An aspartate on a β-strand marked the centre of this site on a DUF2442 domain-containing protein from Spirochaetales. The binder, a 125-residue nanobody, paired its CDR3 backbone with that strand and reached the helices beside it.

Target sequence: MYIKDGICYAGELVPEIEVSSIKILDDGMLLVEFSTGETRLFDVTSLLGKGSAFAPLAKEENRLTAKVTHGFVSWLDGEIDIAPETLYAESFKYSKEDYA

Starting nanobody: QVQLQESGGGLVQAGGSLRLSCTTSGFSLYTLRISWFRQAPGEEREFVGEISSSGTDTRYADSVKGRFTISRDNAKNTFYLQMNSLKTEDTAVYYCARRRVRLTLRGVLPIFDPWGQGTQVTVSS

A model of the two together, with the target as the first chain:
């Protein structure tokens, strides 16, 4: 049960998703482990299409600053970050054979 | 962690000039993006201006364009707000804030965190 706009809705509380760990891969790819136990692939260069604020991520040296902070991924000492649910929604299923 | 501290506020006569400083602390390999805001008593905080992380681009509120200039000194980890041709309506507490961005499902969200504690500027007539 949850309340939205003053109206009570029937439903389960949705657990908050977090990022547990990351591994920086080649070609702008990021391997992401979520609190759900899932591992997914994210293309960091896709952020370049989201607005000029993400333009610094065109440079590999800036993409290499990726780290997990309080359950979310950030770059450039926190100048740019992505909400974990957004990262999940924008990522792809991972197969170990595809990247072994 | 980035910390910000404003200084240089005070009392100045209309038509005068004042330079505010925003000293940053915390080690970073990257240039910070800093915004200046002000708040007069009983008003909401108002955007004054911003300097890009590259330091090459600035933008200003219409009310201060041509009178205020933002600059930085990376060696001193300090940003400056030079205020010229001051008017009584410029009286406010001035804040610096780090601007960063977050991508959400609803779009790009600007976040101002951290904020400095503020410095009072009073322009007398």
């Amino acid at each position: 049960m949850y309340i939205k706009d003053g109206i009570c809705y029937a439903g389960e509380l949705v657990p908050e998703i977090e990022v547990s760990s990351i591994k920086i891969l080649d070609d702008g790819m990021l391997l992401v482990e979520f609190s759900t136990g899932e591992t997914r692939l994210f293309d960091v260069t896709s952020l370049l299409g989201k607005g000029s604020a993400f333009a610094p991520l065109a440079k590999e040296e800036n993409r290499l600053t990726a780290k997990v902070t309080h359950g979310f991924v950030s770059w450039l000492d926190g100048e740019i970050d992505i909400a974990p649910e957004t990262l999940y929604a924008e990522s792809f299923k991972y197969s170990k054979e595809d990247y072994a | 962690q980035v910390q910000l501290q404003e200084s240089g506020g005070g009392l100045v006569q209309a038509g005068g000039s004042l330079r505010l400083s925003c000293t940053t602390s915390g080690f970073s390999l990257y240039t910070l993006r800093i915004s200046w805001f002000r708040q007069a008593p009983g008003e909401e905080r108002e955007f004054v201006g911003e300097i890009s992380s590259s330091g090459t681009d600035t933008r200003y509120a219409d009310s201060v364009k041509g009178r205020f200039t933002i600059s930085r000194d990376n060696a001193k980890n300090t940003f400056y707000l030079q205020m010229n041709s001051l008017k009584t309506e410029d009286t406010a507490v001035y804040y610096c804030a780090r601007r960063r961005v977050r991508l959400t499902l609803r779009g790009v969200l600007p976040i101002f965190d951290p904020w400095g504690q503020g410095t009072q500027v009073t322009v007398s007539s």

All structures and changes in binding were computed, and none was checked by measurement. Numbering is sequential along each chain and follows no antibody scheme. Every substitution was in the nanobody, and each mutant was compared with the working design, the best up to that point.

## Mutant 1: T31V+R98Y

T31 in CDR1 grazed target E79, and R98 in CDR3 hydrogen-bonded to the backbone of target D77. Were T31V+R98Y adopted, the target was predicted to be held more weakly. No reliable pose emerged. Losing a positive charge beside an acidic loop may have hurt, but neither substitution was tested alone.

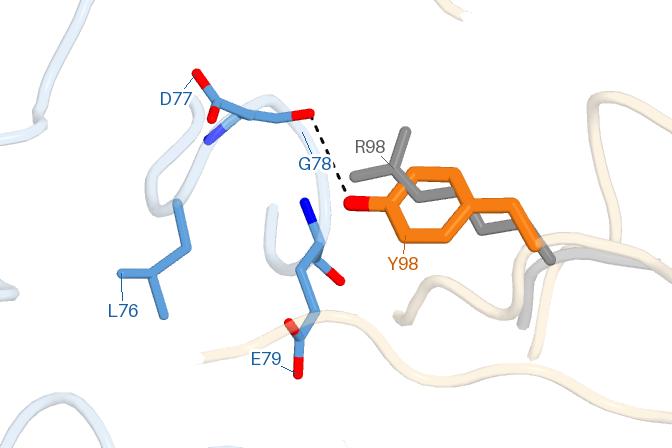
R98Y near target L76, D77, G78 and E79, with the old side chain gray, the new one orange and target residues blue. Each close-up shows one of several predicted models, with close polar atoms joined by dashes; a bond that most other predictions lack is treated as absent in the text.

## Mutant 2: L103M+L105W

In CDR3, L103 lay against target K50, F54, I82 and T86, and L105 against target E85 and T86. Predicted affinity for L103M+L105W was compromised. The binder could not be placed with confidence, perhaps because the longer or bulkier side chains fitted this surface poorly.

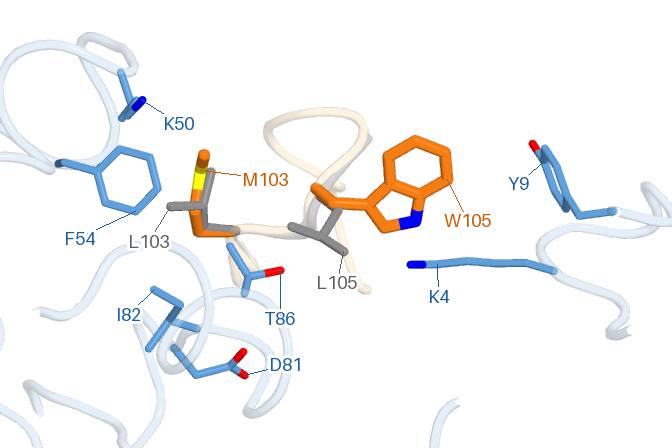
L103M+L105W among target K50, F54, D81, I82 and T86.

## Mutant 3: R100D

R100 in CDR3 rested on target G78 and E79 and formed a salt bridge with target D81. The model said R100D greatly weakened the interface. The pose was uncertain, but a carboxylate so near the target's E79 and D81 would probably be repelled.

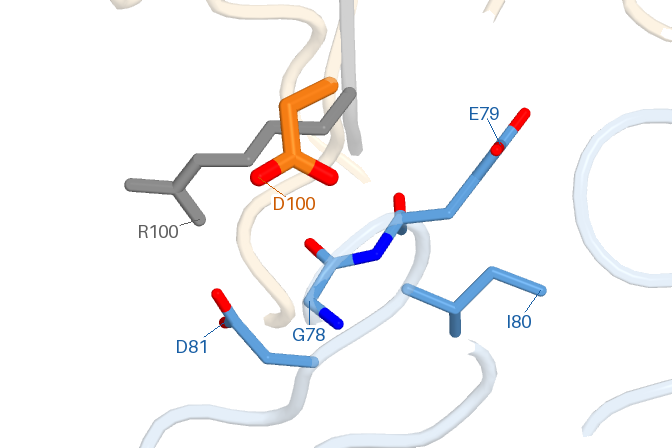
R100D laid onto the earlier pose, beside target G78, E79, I80 and D81.

## Mutant 4: Y30K+L32Y

In CDR1, Y30 contacted target T65 and L76, while L32 brushed target E79. Introducing Y30K+L32Y kept predicted affinity about level, and the pair was not retained. K30 found no stable partner, and Y32 still only brushed E79, suggesting that the ring at position 30 was dispensable here.

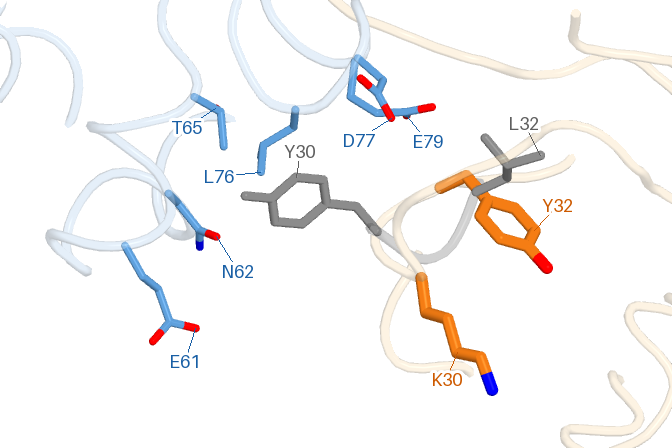
Y30K+L32Y near target T65, L76, D77 and E79.

## Mutant 5: T31L

T31 made only glancing contact with target E79. With T31L adopted, the target was expected to be held more tightly, and this became the working design. L31 touched E79 just as lightly, so its own contacts did not explain the gain. Nearby, binder R98 now formed a salt bridge with E79 and the binder's L32 backbone hydrogen-bonded to it, so the effect may have been indirect.

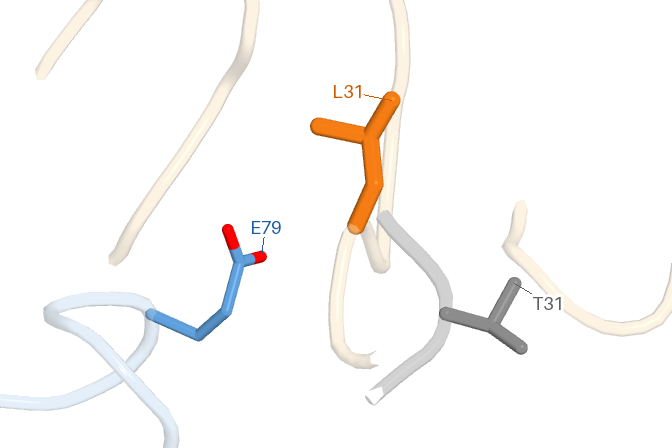
T31L beside target E79.

## Mutant 6: R98G+L103I

R98 paired with target E79, while L103 packed against target F54 and I82 and made backbone hydrogen bonds with target D81 and A83. Computed affinity for R98G+L103I was severely compromised. No dependable pose was found. Glycine removed a charge and isoleucine moved a branch next to the paired backbone, and either could have been responsible.

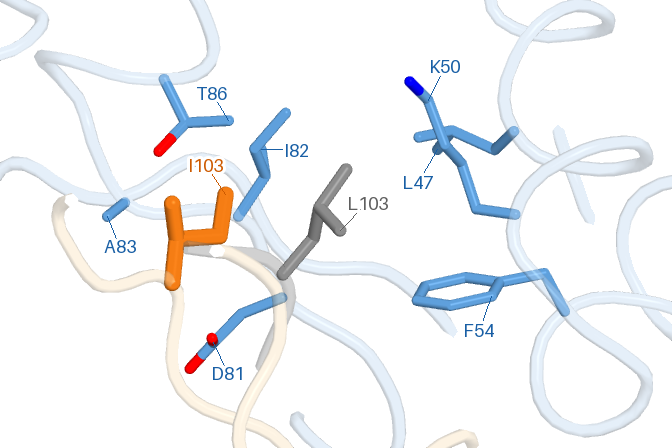
L103I laid onto the earlier pose, among target K50, F54, I82 and T86.

## Mutant 7: R100T

R100 lay along target G78 and E79, its charge paired with target D81. In the model, R100T left the interface about as strong, and the working design stayed unchanged. T100 kept the packing without the salt bridge. The R100D penalty therefore probably came from adding a negative charge more than from losing a positive one.

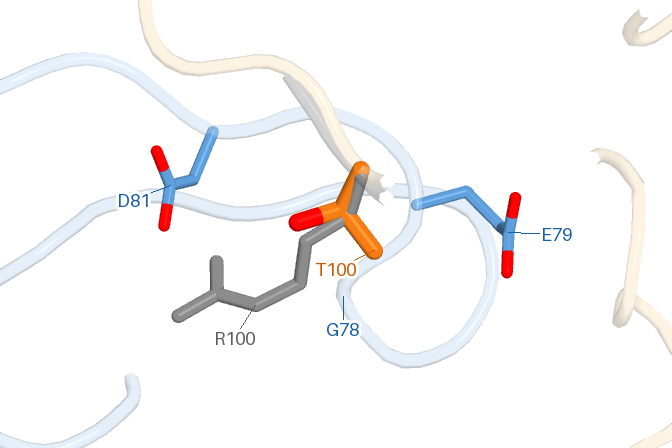
R100T beside target G78, E79 and D81.

## Mutant 8: F27H

F27 in CDR1 scarcely reached target D77. Introducing F27H roughly preserved predicted affinity, and it was not carried forward. H27 made no lasting contact, consistent with a peripheral position.

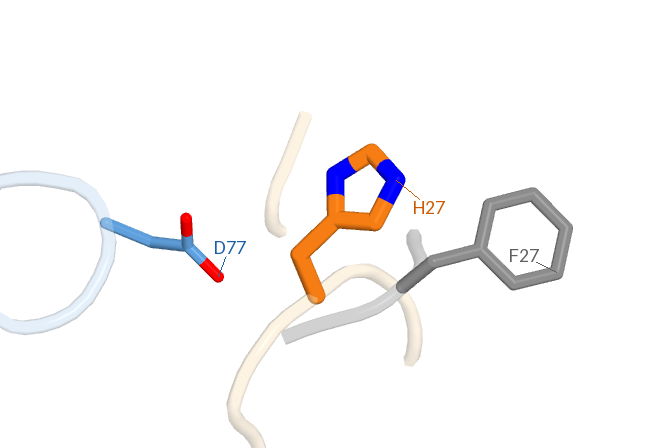
F27H near target D77.

## Mutant 9: Y30H+L32K+R102E

Y30 touched target L76 and D77, and L32 touched target E79. R102 in CDR3 lay on target F72 and formed a salt bridge with target D81. Were Y30H+L32K+R102E adopted, the predicted hold on the target would be far weaker. The model gave no trustworthy pose. Repulsion between binder E102 and target D81 was a plausible cause, though it was not isolated.

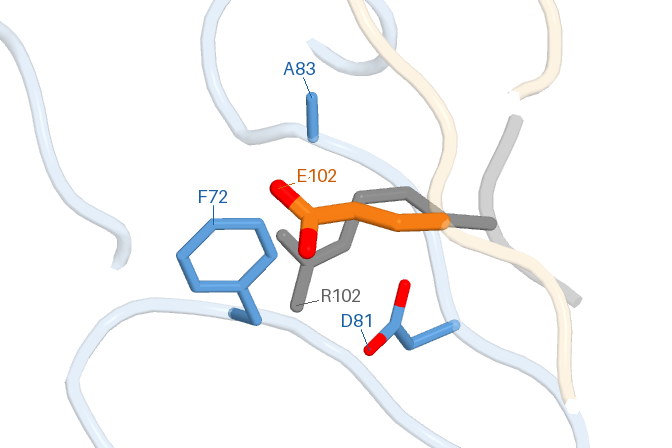
R102E laid onto the earlier pose, near target F72, D81 and A83.

## Mutant 10: Y30N+V101F

Y30 sat against target L76 and D77, and V101 in CDR3 against target A53, F54 and I80. Modelled affinity for Y30N+V101F was reduced. N30 had no steady partner, F101 kept its backbone pairing but packed only on A53, and binder R98 lost its salt bridge. Since position 30 had tolerated change in mutant 4, an oversized ring at 101 seemed the likelier cause.

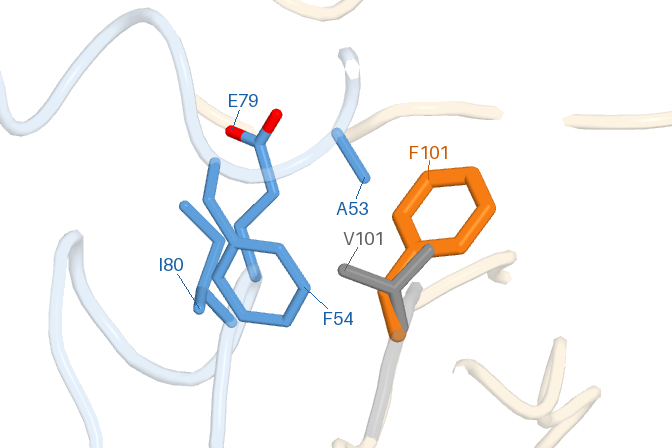
V101F beside target A53, F54, E79 and I80.

## Mutant 11: R102V

R102 packed against target F72 and D81, pairing with the latter's charge. According to the model, R102V weakened the interface sharply. V102 still touched both residues but could form no salt bridge, which suggested that packing alone was insufficient.

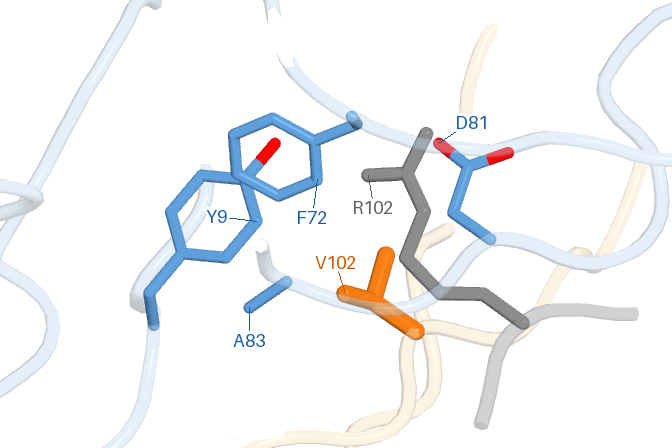
R102V near target Y9, F72, D81 and A83.

## Mutant 12: R102M

The same arginine, lying across target F72 and D81, became methionine. Introducing R102M lowered predicted affinity substantially. M102 kept that packing and also reached target I82 and A83. A long, neutral chain apparently could not replace the charge pair, even with broader contact.

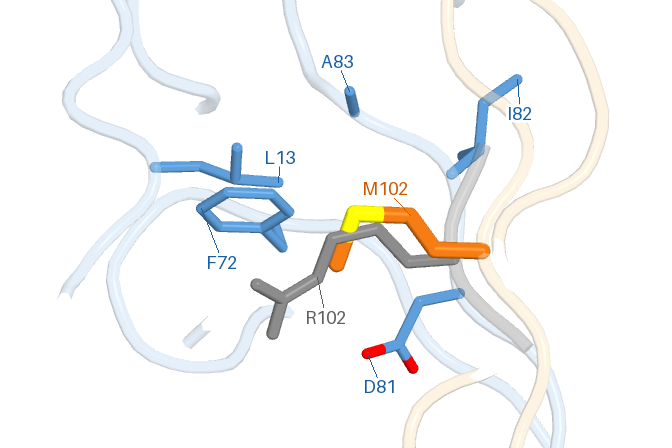
R102M near target F72, D81, I82 and A83, with the old binder laid onto the new pose.

## Mutant 13: V101R

V101 nestled against target A53, F54 and I80, its backbone paired with target E79 and D81. With V101R adopted, the target was predicted to be held much more weakly. R101 kept the backbone bonds and gained a salt bridge with E79, but left F54 and I80. The pose shifted, and binder R100 no longer packed on E79. As with phenylalanine, the side chain was probably too large for this hydrophobic spot.

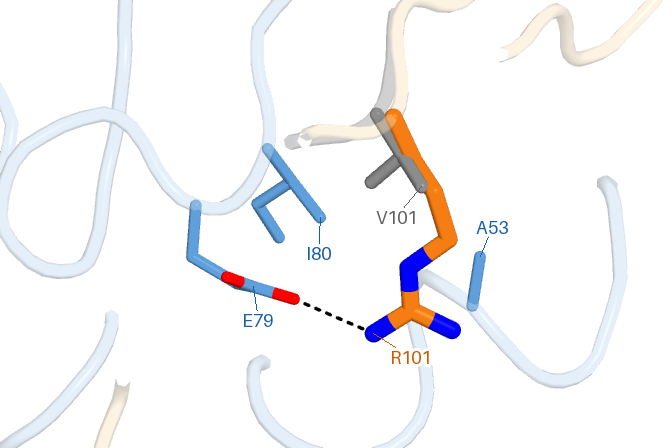
V101R near target A53, E79 and I80, with the old binder laid onto the new pose.

## Mutant 14: S28N+L31R+L105Y

S28 and L31 in CDR1 skimmed target D77 and E79 respectively, and L105 rested on target E85 and T86. Predicted affinity for S28N+L31R+L105Y was essentially unaltered, and the set was not kept. N28 stayed marginal. R31 contacted target P56 and L76 and formed a salt bridge with E79, while binder R98 lost its own. Y105 kept the backbone hydrogen bond to T86 but lost the packing. Gains and losses may have cancelled.

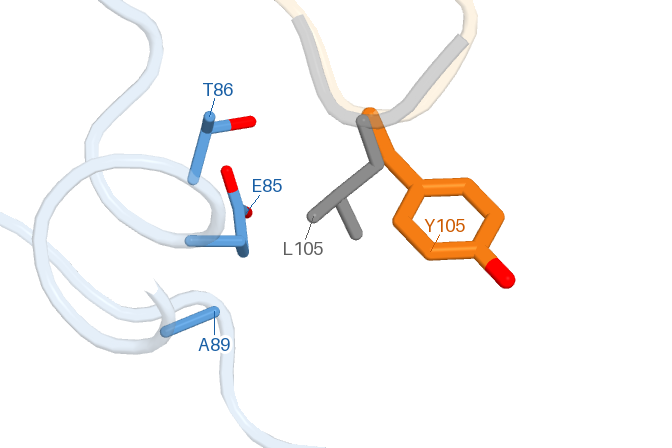
L105Y beside target E85, T86 and A89.

## Mutant 15: Y30G+R98L+R100E

Y30 touched target L76 and D77, while R98 and R100 formed salt bridges with target E79 and D81 respectively. The model said Y30G+R98L+R100E severely weakened the interface. No pose was convincing. Removing both arginines and adding an acid probably clashed with the target's negative charge, echoing R100D, though the contributions could not be separated.

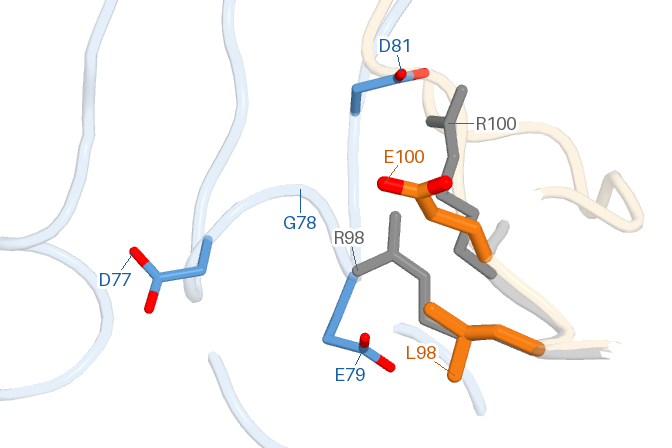
R98L+R100E laid onto the earlier pose, near target D77, G78, E79 and D81.

## Mutant 16: R33Y+S52N+F112Y

R33 in CDR1 grazed target E79, while S52 in CDR2 and F112 in CDR3 had no consistent target contact. Introducing R33Y+S52N+F112Y raised predicted affinity, and all three joined T31L in the working design. Y33 still only grazed E79 and the others gained no partner, so the contacts left the improvement unexplained.

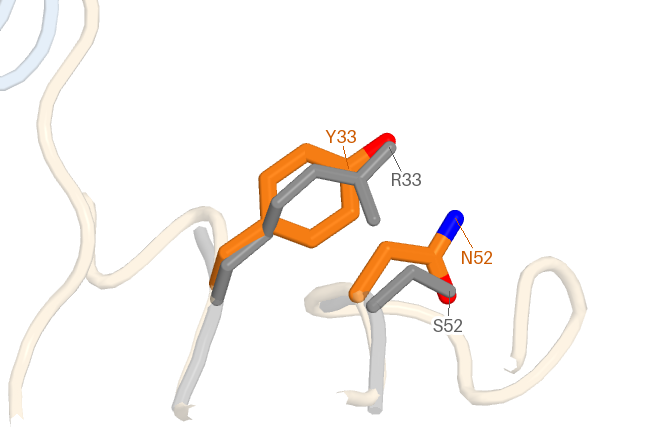
R33Y+S52N, with no target residue close enough to draw.

## Mutant 17: L32K+R100G

L32 packed against target E79 and hydrogen-bonded to it through the backbone. R100 lay on target G78 and E79, bonded to the G78 backbone and paired with target D81. Were L32K+R100G adopted, the target was expected to be held more weakly. K32 kept only the hydrogen bond, and G100 hardly reached E79. Binder Y30 also lost contact with target D77, and binder R98 lost its salt bridge. Reduced packing or a more flexible CDR3 could account for the decline.

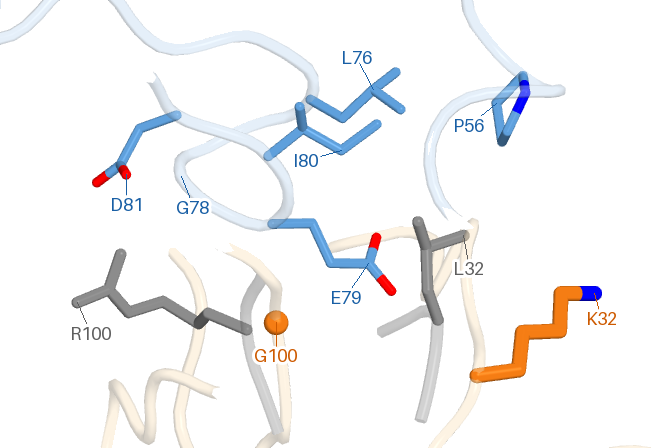
L32K+R100G among target P56, L76, G78, E79, I80 and D81.

## Mutant 18: L29K+R106Y

L29 in CDR1 lightly touched target D77, and R106 in CDR3 had no regular target partner. Computed affinity for L29K+R106Y was improved, and both entered the working design. Neither new residue engaged the target steadily. However, binder S28 now packed against and hydrogen-bonded to D77, and binder L32 reached target P56, while binder R100 lost its bond to target G78. CDR1 may have settled closer, though neither substitution could be credited alone.

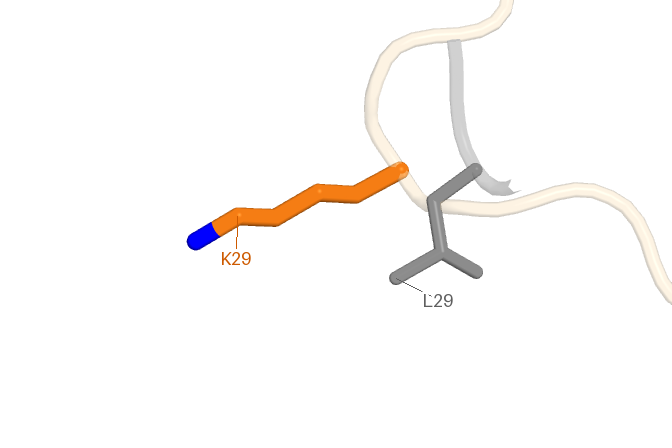
L29K, with no target residue near enough to show.

## Mutant 19: R102H+T104Y

R102 lay on target F72 and paired with target D81, while T104 in CDR3 just reached target T86. In the model, R102H+T104Y greatly weakened the interface. H102 touched target F72, D81 and A83, with a hydrogen bond replacing the salt bridge, and Y104 made a backbone hydrogen bond to T86. Binder L103 lost target K50, binder F37 met target I7, and binder E44 came against the like-charged target D5. Loss of the salt bridge fitted the other results at 102, although T104Y may have contributed.

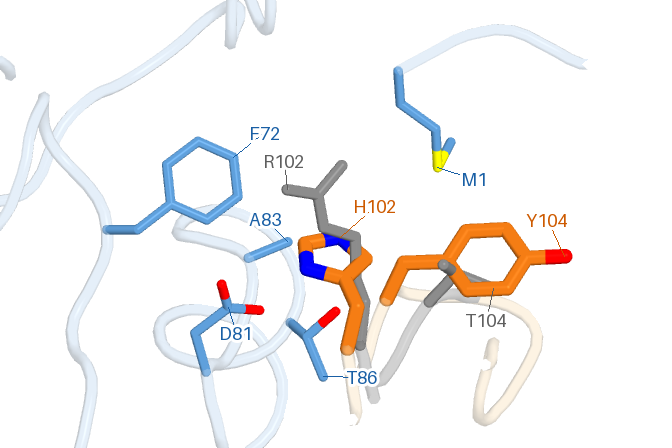
R102H+T104Y near target F72, D81, A83 and T86, with the old binder laid onto the new pose.

## The resulting design

Best-ranked sequence: QVQLQESGGGLVQAGGSLRLSCTTSGFSKYLLYISWFRQAPGEEREFVGEINSSGTDTRYADSVKGRFTISRDNAKNTFYLQMNSLKTEDTAVYYCARRRVRLTLYGVLPIYDPWGQGTQVTVSS

This design carried L29K+T31L+R33Y+S52N+R106Y+F112Y. It ranked far above the start in predicted binding, and its interface was modelled with confidence.

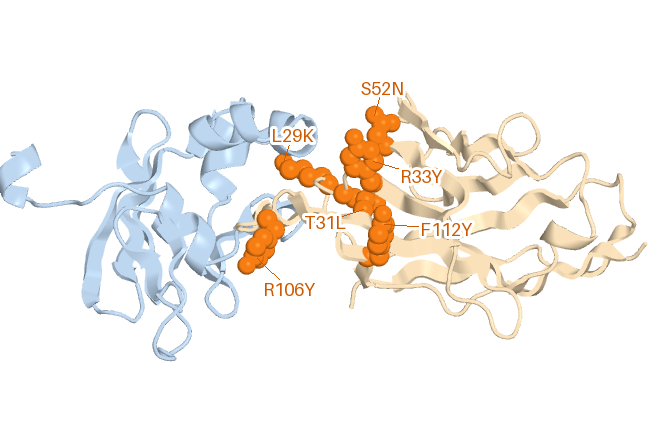
The final complex, with the target pale blue, the binder pale orange and side chains differing from the start as orange spheres.

## What the predictions favored

The predictions favored keeping binder residues 101 to 103 paired with the target backbone at E79, D81 and A83. Position 101 suited a small hydrophobic valine against target A53, F54 and I80. Position 102 called for arginine opposite target D81, as every mutant replacing it fared far worse. Leucine appeared to suit 103, against target F54 and I82, although it was never changed alone.

Around this core, the favored designs offered target E79 a positive partner, usually binder R98, and kept packing at binder position 100, where threonine served about as well as arginine. The predicted gains came from positions with little direct target contact. The changes to avoid were bulky residues at 101, neutral replacements at 102, acids at 100 or 102 and, less certainly, glycine at 98 or 100.